Editing a minibinder against dTDP-4-dehydrorhamnose 3,5-epimerase

Our starting design was a minibinder of 76 residues that sat across a sheet of its target, dTDP-4-dehydrorhamnose 3,5-epimerase from Chloroflexota. None of these binders was made or assayed, so the structures and binding effects are all predictions.

The target sequence: MPEVFPIHDLFIRRISTIEEPNATRWLALRDTDHLLRRFGQAEVIHALPGPKTPLRLRKVADEVWALIEGQVEFVWHDLRQDSPTYDRWHCLTCDKPTLVLVPFGVAFGYRALAGSASLLRLATHPDGEHDGDQELNWETKV

The starting binder: MLRIVVRFRPDPEDFEVALREIEVESDDDDDDVSVYVYWDDEDKRLYIRIRFRRFEIYISYSRGGLSLTIYRLKPQ

The two are predicted to dock like this:
């Protein structure tokens, strides 16, 4: 039988594209997907290749991330103590447009692999609005 | 280096969204960054367009949810 993972409540979807005369159109997220119930922040990030950065854990915010350009590794570590997948790690290497969910309580990080990458981050809550967000070591697993 | 941040103060009780901050950091003047934010109070819908380099990103947010469409413009 295939794997029982990933982490509970993860959502990972390759973004569908349509070729048009002057553009490629990416159908990344529709409101009928019901992924985010609140919207507090949008952010475009240019990720450079380099050493691993800390994972980030949002205490109350859910986030959706989209790989727009480049090649990245995404990493999750489930730190929700009442989760059926508590303490589980999941890694995903992406080189195509991909949309991923980061539930609150799940530590998350990314790194660009070969060159730079462009990412879009959509969050239910802006940074700094709530206490309890953490930065964690990528290497805290044993 | 390119970073674009748009922050909002959502009010879920009245379903109002107030723009709080737009922050743009770009090392290259040719990034052609623009950010447009519009709140349609009649339809209770937020529209965001972020344009940089050859990308246009359209975000729409309402009681029905969040939608995201991205265009990668082809070279001329």
């Amino acid at each position: 039988m295939p794997e029982v993972f990933p982490i509970h409540d993860l959502f990972i979807r390759r973004i569908s594209t349509i070729e048009e005369p002057n553009a490629t159109r990416w159908l990344a997220l529709r409101d009928t997907d019901h992924l985010l119930r609140r919207f507090g922040q949008a952010e475009v990030i240019h990720a450079l290749p380099g050493p691993k950065t800390p994972l980030r854990l949002r205490k109350v915010a859910d986030e959706v991330w989209a790989l727009i350009e480049g090649q990245v590794e995404f990493v999750w570590h489930d730190l929700r103590q009442d989760s059926p997948t508590y303490d589980r790690w999941h890694c995903l290497t992406c080189d195509k447009p991909t949309l991923v969910l980061v539930p609150f309580g799940v530590a998350f990080g990314y790194r660009a692999l070969a060159g730079s990458a462009s990412l879009l981050r959509l969050a239910t809550h802006p940074d700094g609005e709530h206490d309890g967000d953490q930065e964690l070591n990528w290497e805290t697993k044993v | 280096m390119l970073r674009i941040v748009v922050r909002f103060r959502p009010d879920p009780e009245d379903f109002e969204v107030a723009l709080r901050e737009i922050e743009v950091e770009s090392d290259d003047d040719d990034d052609d960054v623009s950010v447009y934010v519009y709140w349609d109070d009649e339809d209770k819908r937020l529209y965001i367009r972020i344009r940089f380099r050859r990308f246009e990103i359209y975000i729409s947010y309402s009681r029905g949810g969040l939608s995201l469409t991205i265009y990668r413009l082809k070279p001329q």

The binder's first strand paired, backbone to backbone, with the target from Gly40 to His46, and its sixth strand did likewise from Thr24 to Asp31. Between these seams, binder side chains covered the target's hydrophobic Phe39, Val44 and Leu120. Each candidate was made from the best design so far, the incumbent, and compared with it.

1. Changing the binder's arginine 7 to lysine was expected to make little difference. On the first strand, Arg7 had rested against the target's Gln41 and Pro126 and hydrogen-bonded to Gln41. Lysine touched both but gave up the bond, which suggests that the bond was worth little. The edit was not kept.

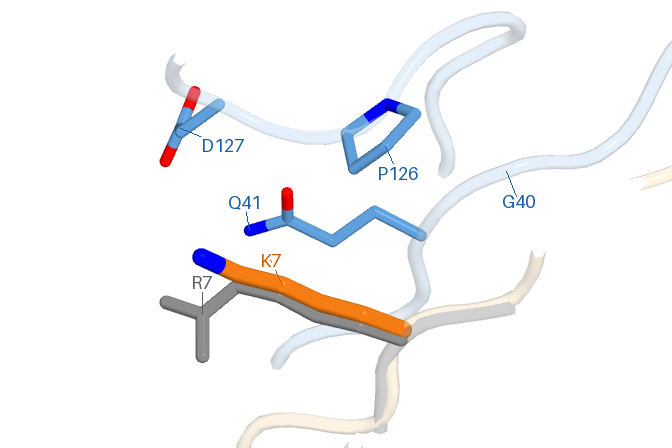
Arginine 7 to lysine near the target's Gln41 and Pro126, with the old side chain gray, the new one orange and target residues blue. In every panel, a dashed line is a polar contact in that particular model; the discussion ignores those that don't recur across predictions.

2. Arginine 3 to histidine, on the same strand, was expected to hurt. The binder's Arg3 had formed a salt bridge with the target's Glu43. Histidine still reached that glutamate and hydrogen-bonded to it, but histidine is mostly uncharged, so the loss of charge pairing was the likely cost. Arginine stayed.

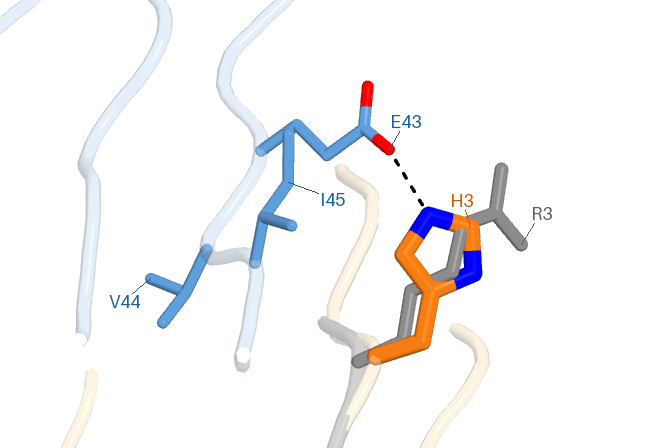
Arginine 3 to histidine, beside the target's Glu43, Val44 and Ile45.

3. The next candidate took leucine 66 to tryptophan, and this was expected to hurt badly. From the binder's sixth strand, Leu66 had nestled among the target's Leu29, Leu36 and Phe39. Tryptophan kept those neighbors, reached the target's Arg38 and Leu122, and hydrogen-bonded to the Arg38 backbone. The added contacts do not explain the result, though the double ring may have been too bulky to sit comfortably. The incumbent stood.

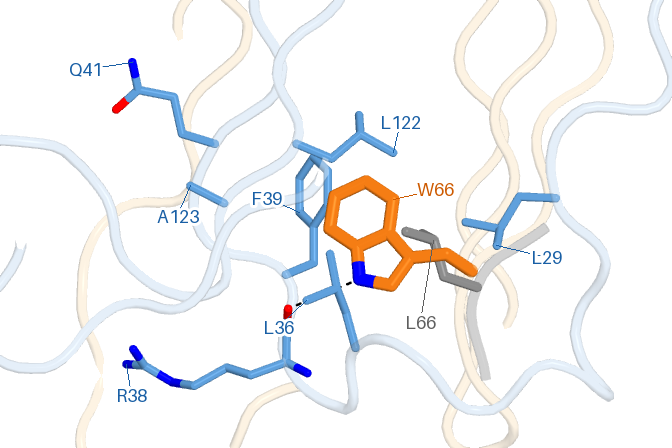
Leucine 66 to tryptophan, among the target's Leu29, Leu36, Arg38, Phe39 and Leu122.

4. For glycine 64 to arginine, the expected effect was neutral. In a binder loop, Gly64 had only grazed the target's Asp31. Arginine lay against that aspartate, but despite their opposite charges no salt bridge formed. The incumbent kept its glycine.

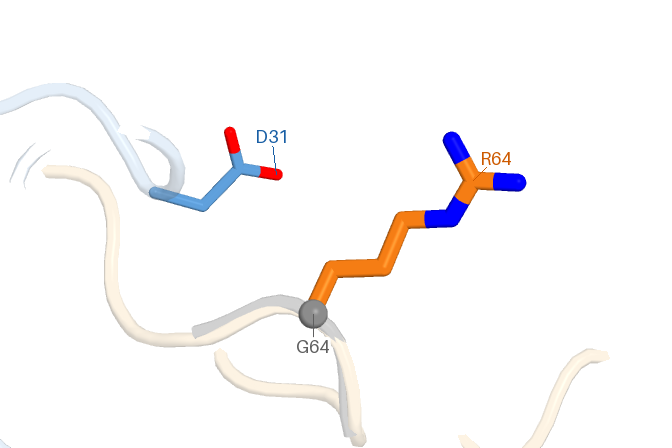
Glycine 64 to arginine, next to the target's Asp31.

5. Three edits came together: tyrosine 61 to lysine, glycine 65 to aspartate and lysine 74 to glutamine. The set was expected to hurt and was dropped. On the binder's fifth strand, Lys61 still met the target's Phe39 but lost tyrosine's contact with Arg38 and its hydrogen bond to the Arg37 backbone. The binder's Asp65 put a negative charge beside the target's Asp31, while Gln74 gave up a salt bridge to the target's Glu19 and a hydrogen bond to the Glu20 backbone. Any of these could have contributed.

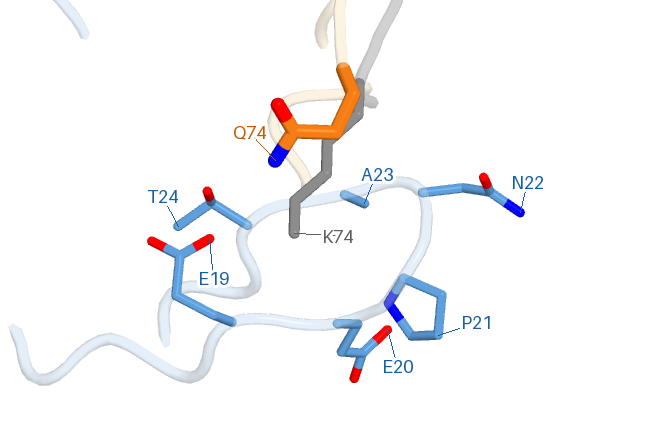
Lysine 74 to glutamine, by the target's Glu19, Glu20, Asn22 and Ala23.

6. Arginine 20 to histidine was expected neither to help nor to hurt. Arg20, on the binder's second strand, had merely brushed the target's Pro126, and histidine made no lasting contact. There seemed to be little at stake on this fringe, and arginine remained.

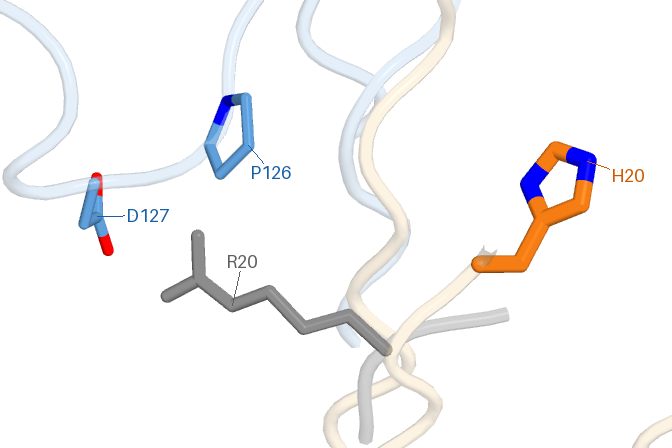
Arginine 20 to histidine, with the target's Pro126 and Asp127.

7. With lysine 74 to tyrosine, predicted binding stayed about level. Near the binder's end, tyrosine replaced the salt bridge to the target's Glu19 with a hydrogen bond and lost the bond to Glu20. It also leaned on the target's Pro21, in addition to Asn22 and Ala23. The ring's broader surface may have made up for the missing charge, but lysine was retained.

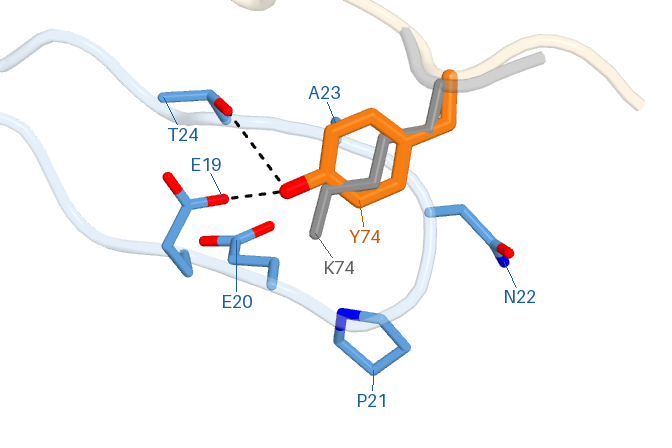
Lysine 74 to tyrosine, along the target's stretch from Glu19 to Thr24.

8. Tyrosine 61 to arginine was expected to hurt. Arginine preserved the hydrogen bond to the target's Arg37 backbone and the contact with Phe39, but no longer lay against Arg38. Elsewhere, the binder's Arg54 lost its salt bridge to the target's Glu69. A flexible, positive side chain plausibly suited this arginine-bearing target loop less well than tyrosine did, and the edit was discarded.

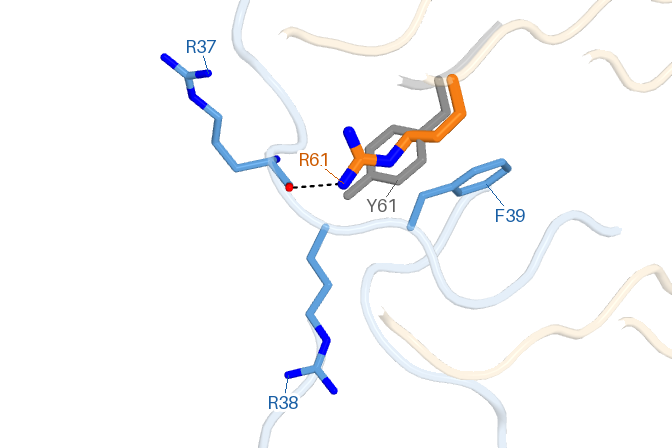
Tyrosine 61 to arginine, facing the target's Arg37, Arg38 and Phe39.

9. Taking phenylalanine 8 to asparagine left expected binding much as it was. On the binder's first strand, asparagine kept the contacts with the target's Phe39 and Gly40, including the backbone pairing, and added a hydrogen bond to the Phe39 backbone. An aromatic ring was apparently dispensable here. The starting design remained the incumbent.

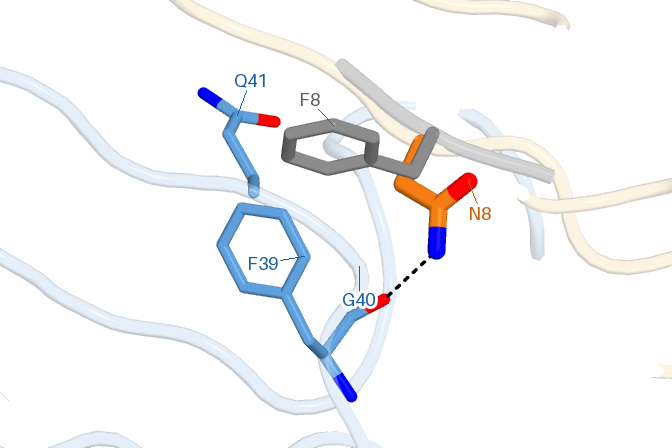
Phenylalanine 8 to asparagine, beside the target's Phe39, Gly40 and Gln41.

10. This candidate combined arginine 53 to leucine, leucine 68 to lysine and lysine 74 to serine, and it was expected to hurt severely. The binder's Leu68 had paired with the backbone of the target's Ala28 and Leu29 and touched Leu120, whereas lysine hardly engaged at all. The binder's Leu53 traded a hydrogen bond to the target's Ser118 for contact with His46, Ser74 lost touch with the target, and the whole binder shifted. A charge at a hydrophobic site is a reasonable suspect, though it was not tried alone. All three edits were dropped.

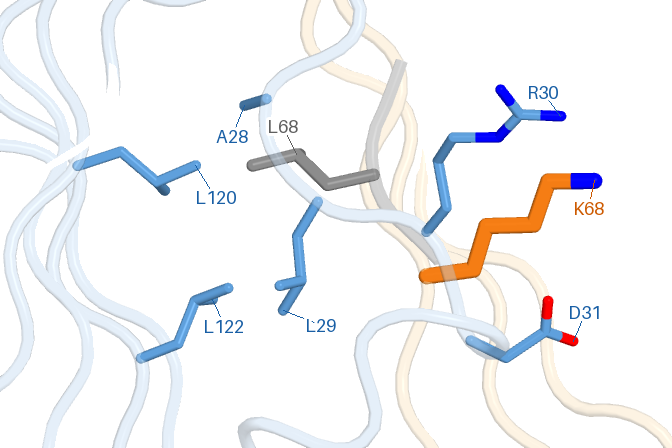
Leucine 68 to lysine, with the target's Ala28, Leu29, Leu120 and Leu122.

11. Phenylalanine 8 to methionine was expected to help. Methionine held on to the target's Phe39 and Gly40 and also reached Gln41, although the binder's neighboring Arg7 lost its hydrogen bond to that glutamine. A flexible hydrophobic chain may have followed this surface more closely than either the rigid ring or the short asparagine. The candidate became the incumbent, and Met8 was carried forward.

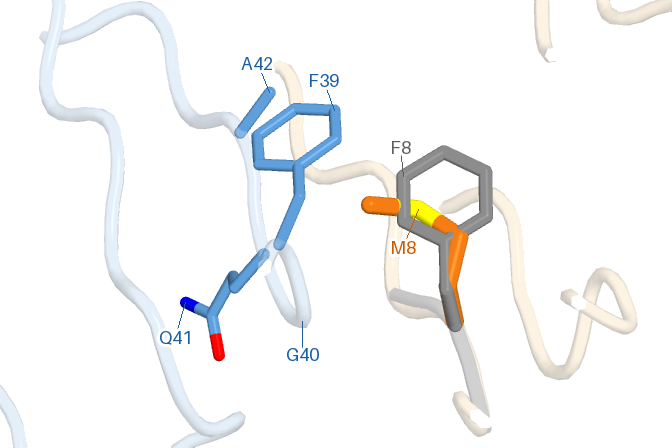
Phenylalanine 8 to methionine, against the target's Phe39, Gly40 and Gln41.

12. Together, leucine 2 to phenylalanine, phenylalanine 55 to proline and glycine 64 to serine were expected to hurt a great deal. The binder's Phe2 gained contact with the target's His46, and Ser64 hydrogen-bonded to the target's Asp31. However, the binder's Phe55 had covered the target's Trp26, Ile68 and Glu69, and proline held none of them. Proline also lacks the backbone hydrogen used in strand pairing, so it may have disturbed the fifth strand, though the blame cannot be assigned to one edit. None was kept.

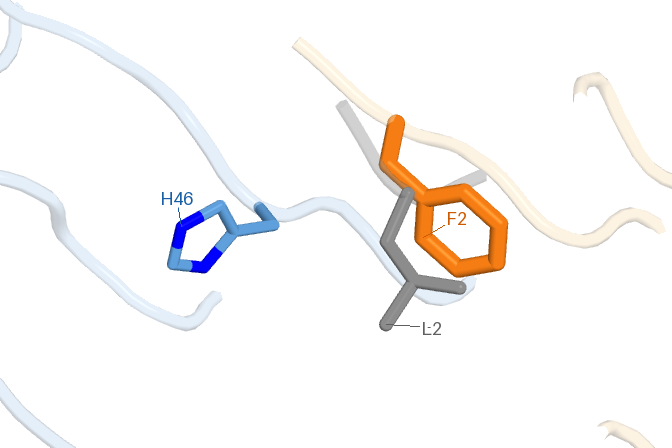
Leucine 2 to phenylalanine, next to the target's His46.

13. Glycine 64 to arginine returned alongside leucine 66 to valine and arginine 72 to lysine, a combination expected to help. The binder's Arg64 again lay against the target's Asp31. The smaller Val66 still met the target's Leu29, Leu36 and Phe39 but let go of Leu122, which the binder's Ile59 now touched. On the sixth strand, Lys72 stayed against the target's Trp26 and added a salt bridge to Glu69. Arg64 had been neutral alone, so the new bridge or the fit around valine may have mattered more, but neither was isolated. All three edits joined Met8 in the new incumbent.

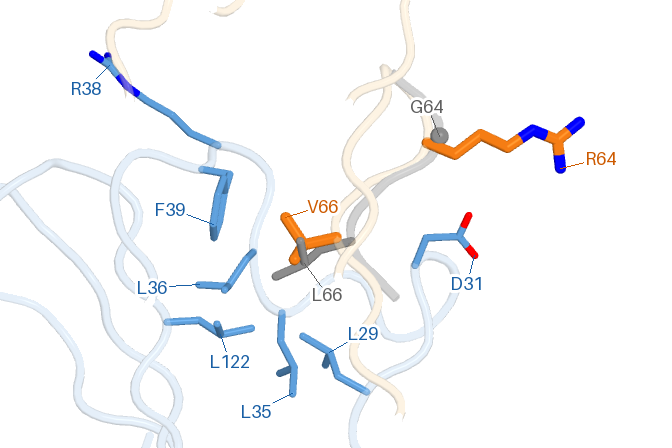
Leucine 66 to valine and glycine 64 to arginine, with the target's Leu29, Asp31, Leu36 and Phe39.

14. From isoleucine 48 to leucine, no real change was expected. Both side chains reached from the binder's fourth strand to the target's Phe39, and their matching size and greasiness probably made them interchangeable. Isoleucine stayed in place.

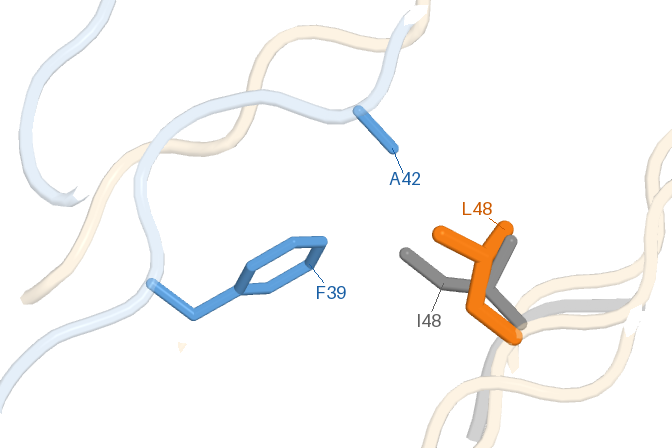
Isoleucine 48 to leucine, near the target's Phe39 and Ala42.

15. A candidate with isoleucine 59 to valine, tyrosine 61 to phenylalanine and serine 67 to tyrosine was expected to hurt greatly. The binder's Val59 no longer reached the target's Phe39, and its Val66 lost that contact too. Phe61, lacking tyrosine's hydroxyl, lay along the target's Arg37, Arg38 and Phe39, while Tyr67 touched the target's Leu27 where serine had met Arg30. Thinner coverage of Phe39 was one possible cause, but the three effects could not be separated. The incumbent was unchanged.

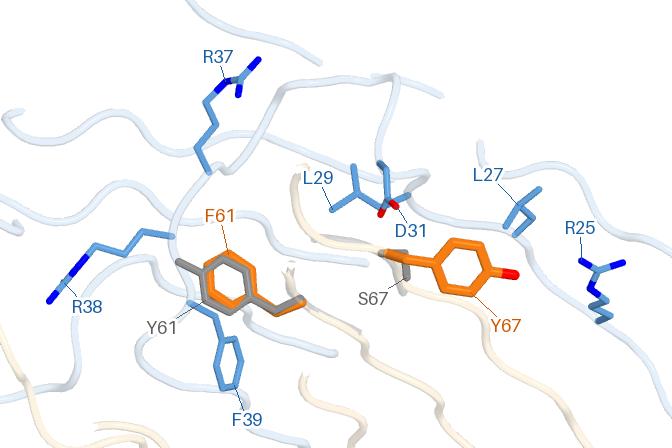
Tyrosine 61 to phenylalanine and serine 67 to tyrosine, with the target's Leu27, Arg37, Arg38 and Phe39.

16. Leucine 2 to glutamine, at the start of the binder's first strand, was expected to hurt. Either residue paired with the target's His46 through the backbone, so the local contacts offered no explanation. Farther away, the binder's Leu46 came off the target's Phe39, hinting at an indirect effect. Leucine was retained.

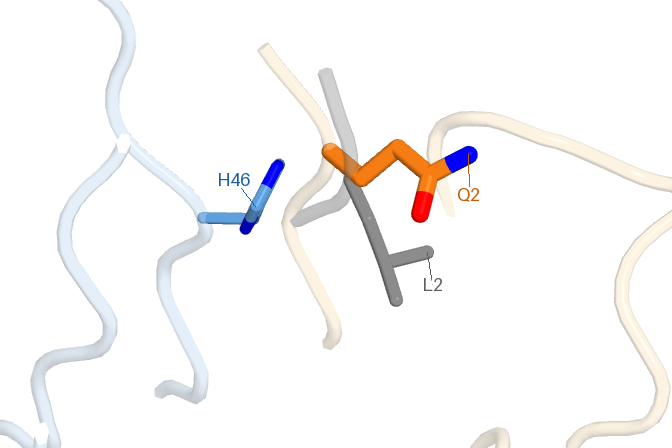
Leucine 2 to glutamine, beside the target's His46.

17. When the edit was tyrosine 61 to glutamine, the expectation was that it would hurt. In this incumbent, the binder's Tyr61 rested on the target's Arg38 and Phe39 without its earlier hydrogen bond. Glutamine touched both and even bonded to the Phe39 backbone, while the binder's Ile50 lost contact with the target's Val44. Tyrosine's particular size and shape seemed to count for more than an extra hydrogen bond, and it stayed.

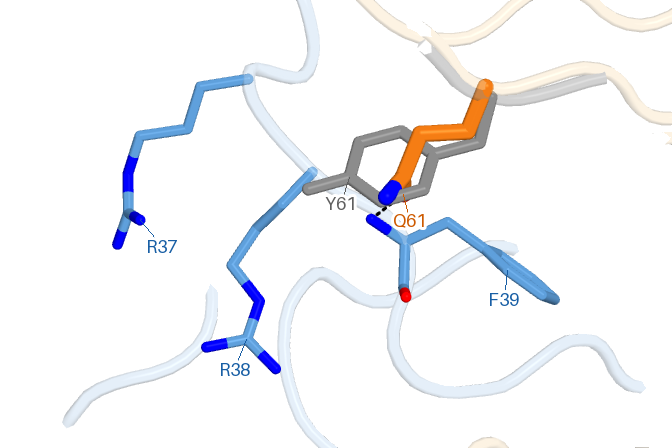
Tyrosine 61 to glutamine, by the target's Arg37, Arg38 and Phe39.

18. Methionine 8 to tyrosine, lysine 72 to isoleucine and leucine 73 to isoleucine were jointly expected to hurt badly. The binder's Tyr8 kept its backbone pairing with the target's Gly40 but no longer sat snugly against it. Ile72 still met the target's Trp26 but could not form the salt bridge to Glu69, which the binder's Arg54 took up instead. Either residue at binder position 73 only skimmed the target's Asn22 and Ala23, so the other two edits were likelier causes. The candidate was set aside.

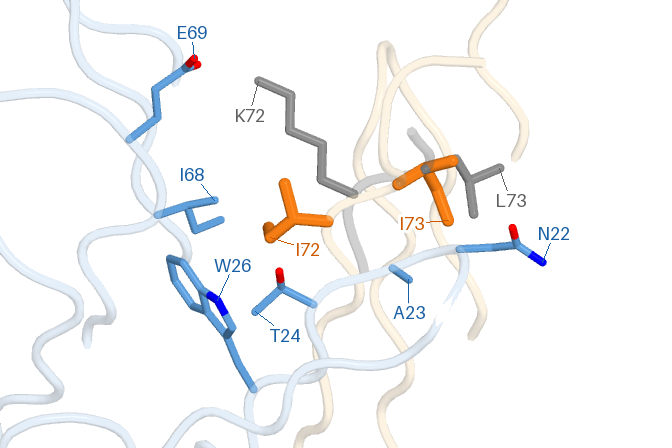
Lysine 72 to isoleucine and leucine 73 to isoleucine, with the target's Asn22, Ala23, Trp26 and Glu69.

The best design overall was candidate 13, which differed from the start by carrying Met8, Arg64, Val66 and Lys72. It was predicted to bind better than the starting design, and its interface was modelled with confidence.

Its sequence: MLRIVVRMRPDPEDFEVALREIEVESDDDDDDVSVYVYWDDEDKRLYIRIRFRRFEIYISYSRRGVSLTIYKLKPQ

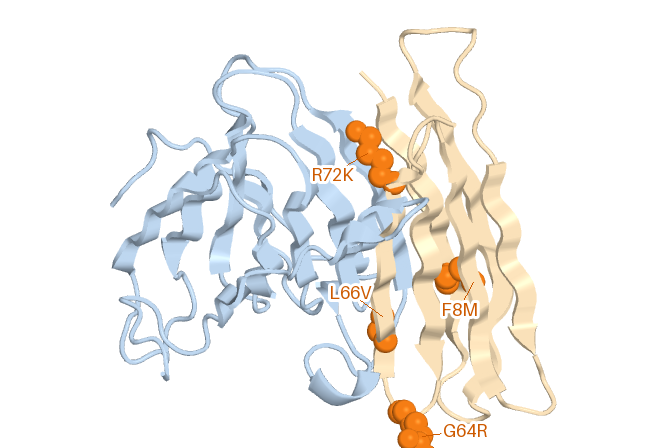
The whole final complex, with the target pale blue, the binder pale orange and the side chains that differ from the start as orange spheres.

So what did this target want? The predictions favored a binder that paired its strands with both target edges and filled the space between with hydrophobic side chains. The binder's Met8, Leu46, Ile48, Ile59, Tyr61 and Val66 surrounded the target's Phe39, its Ile4, Ile50 and Phe52 covered the target's Val44, and its Ile57 and Leu68 met the target's Leu120. Single edits pointed to methionine at binder position 8, tyrosine at 61, leucine over glutamine at 2, and a positive charge at 3 opposite the target's Glu43. Position 66 did best with a modest aliphatic side chain, and lysine at 72, opposite the target's Glu69, was supported only as part of a combination. Binder positions 7, 20, 48, 64 and 74 tolerated the single edits tried.

The predictions argued against tryptophan at binder position 66 and against arginine or glutamine at 61. Less certainly, because other edits came with them, they disfavored proline at 55, a charge at 68 and an acid beside the target's Asp31. Throughout, extra contacts or hydrogen bonds alone were no guarantee of better predicted binding.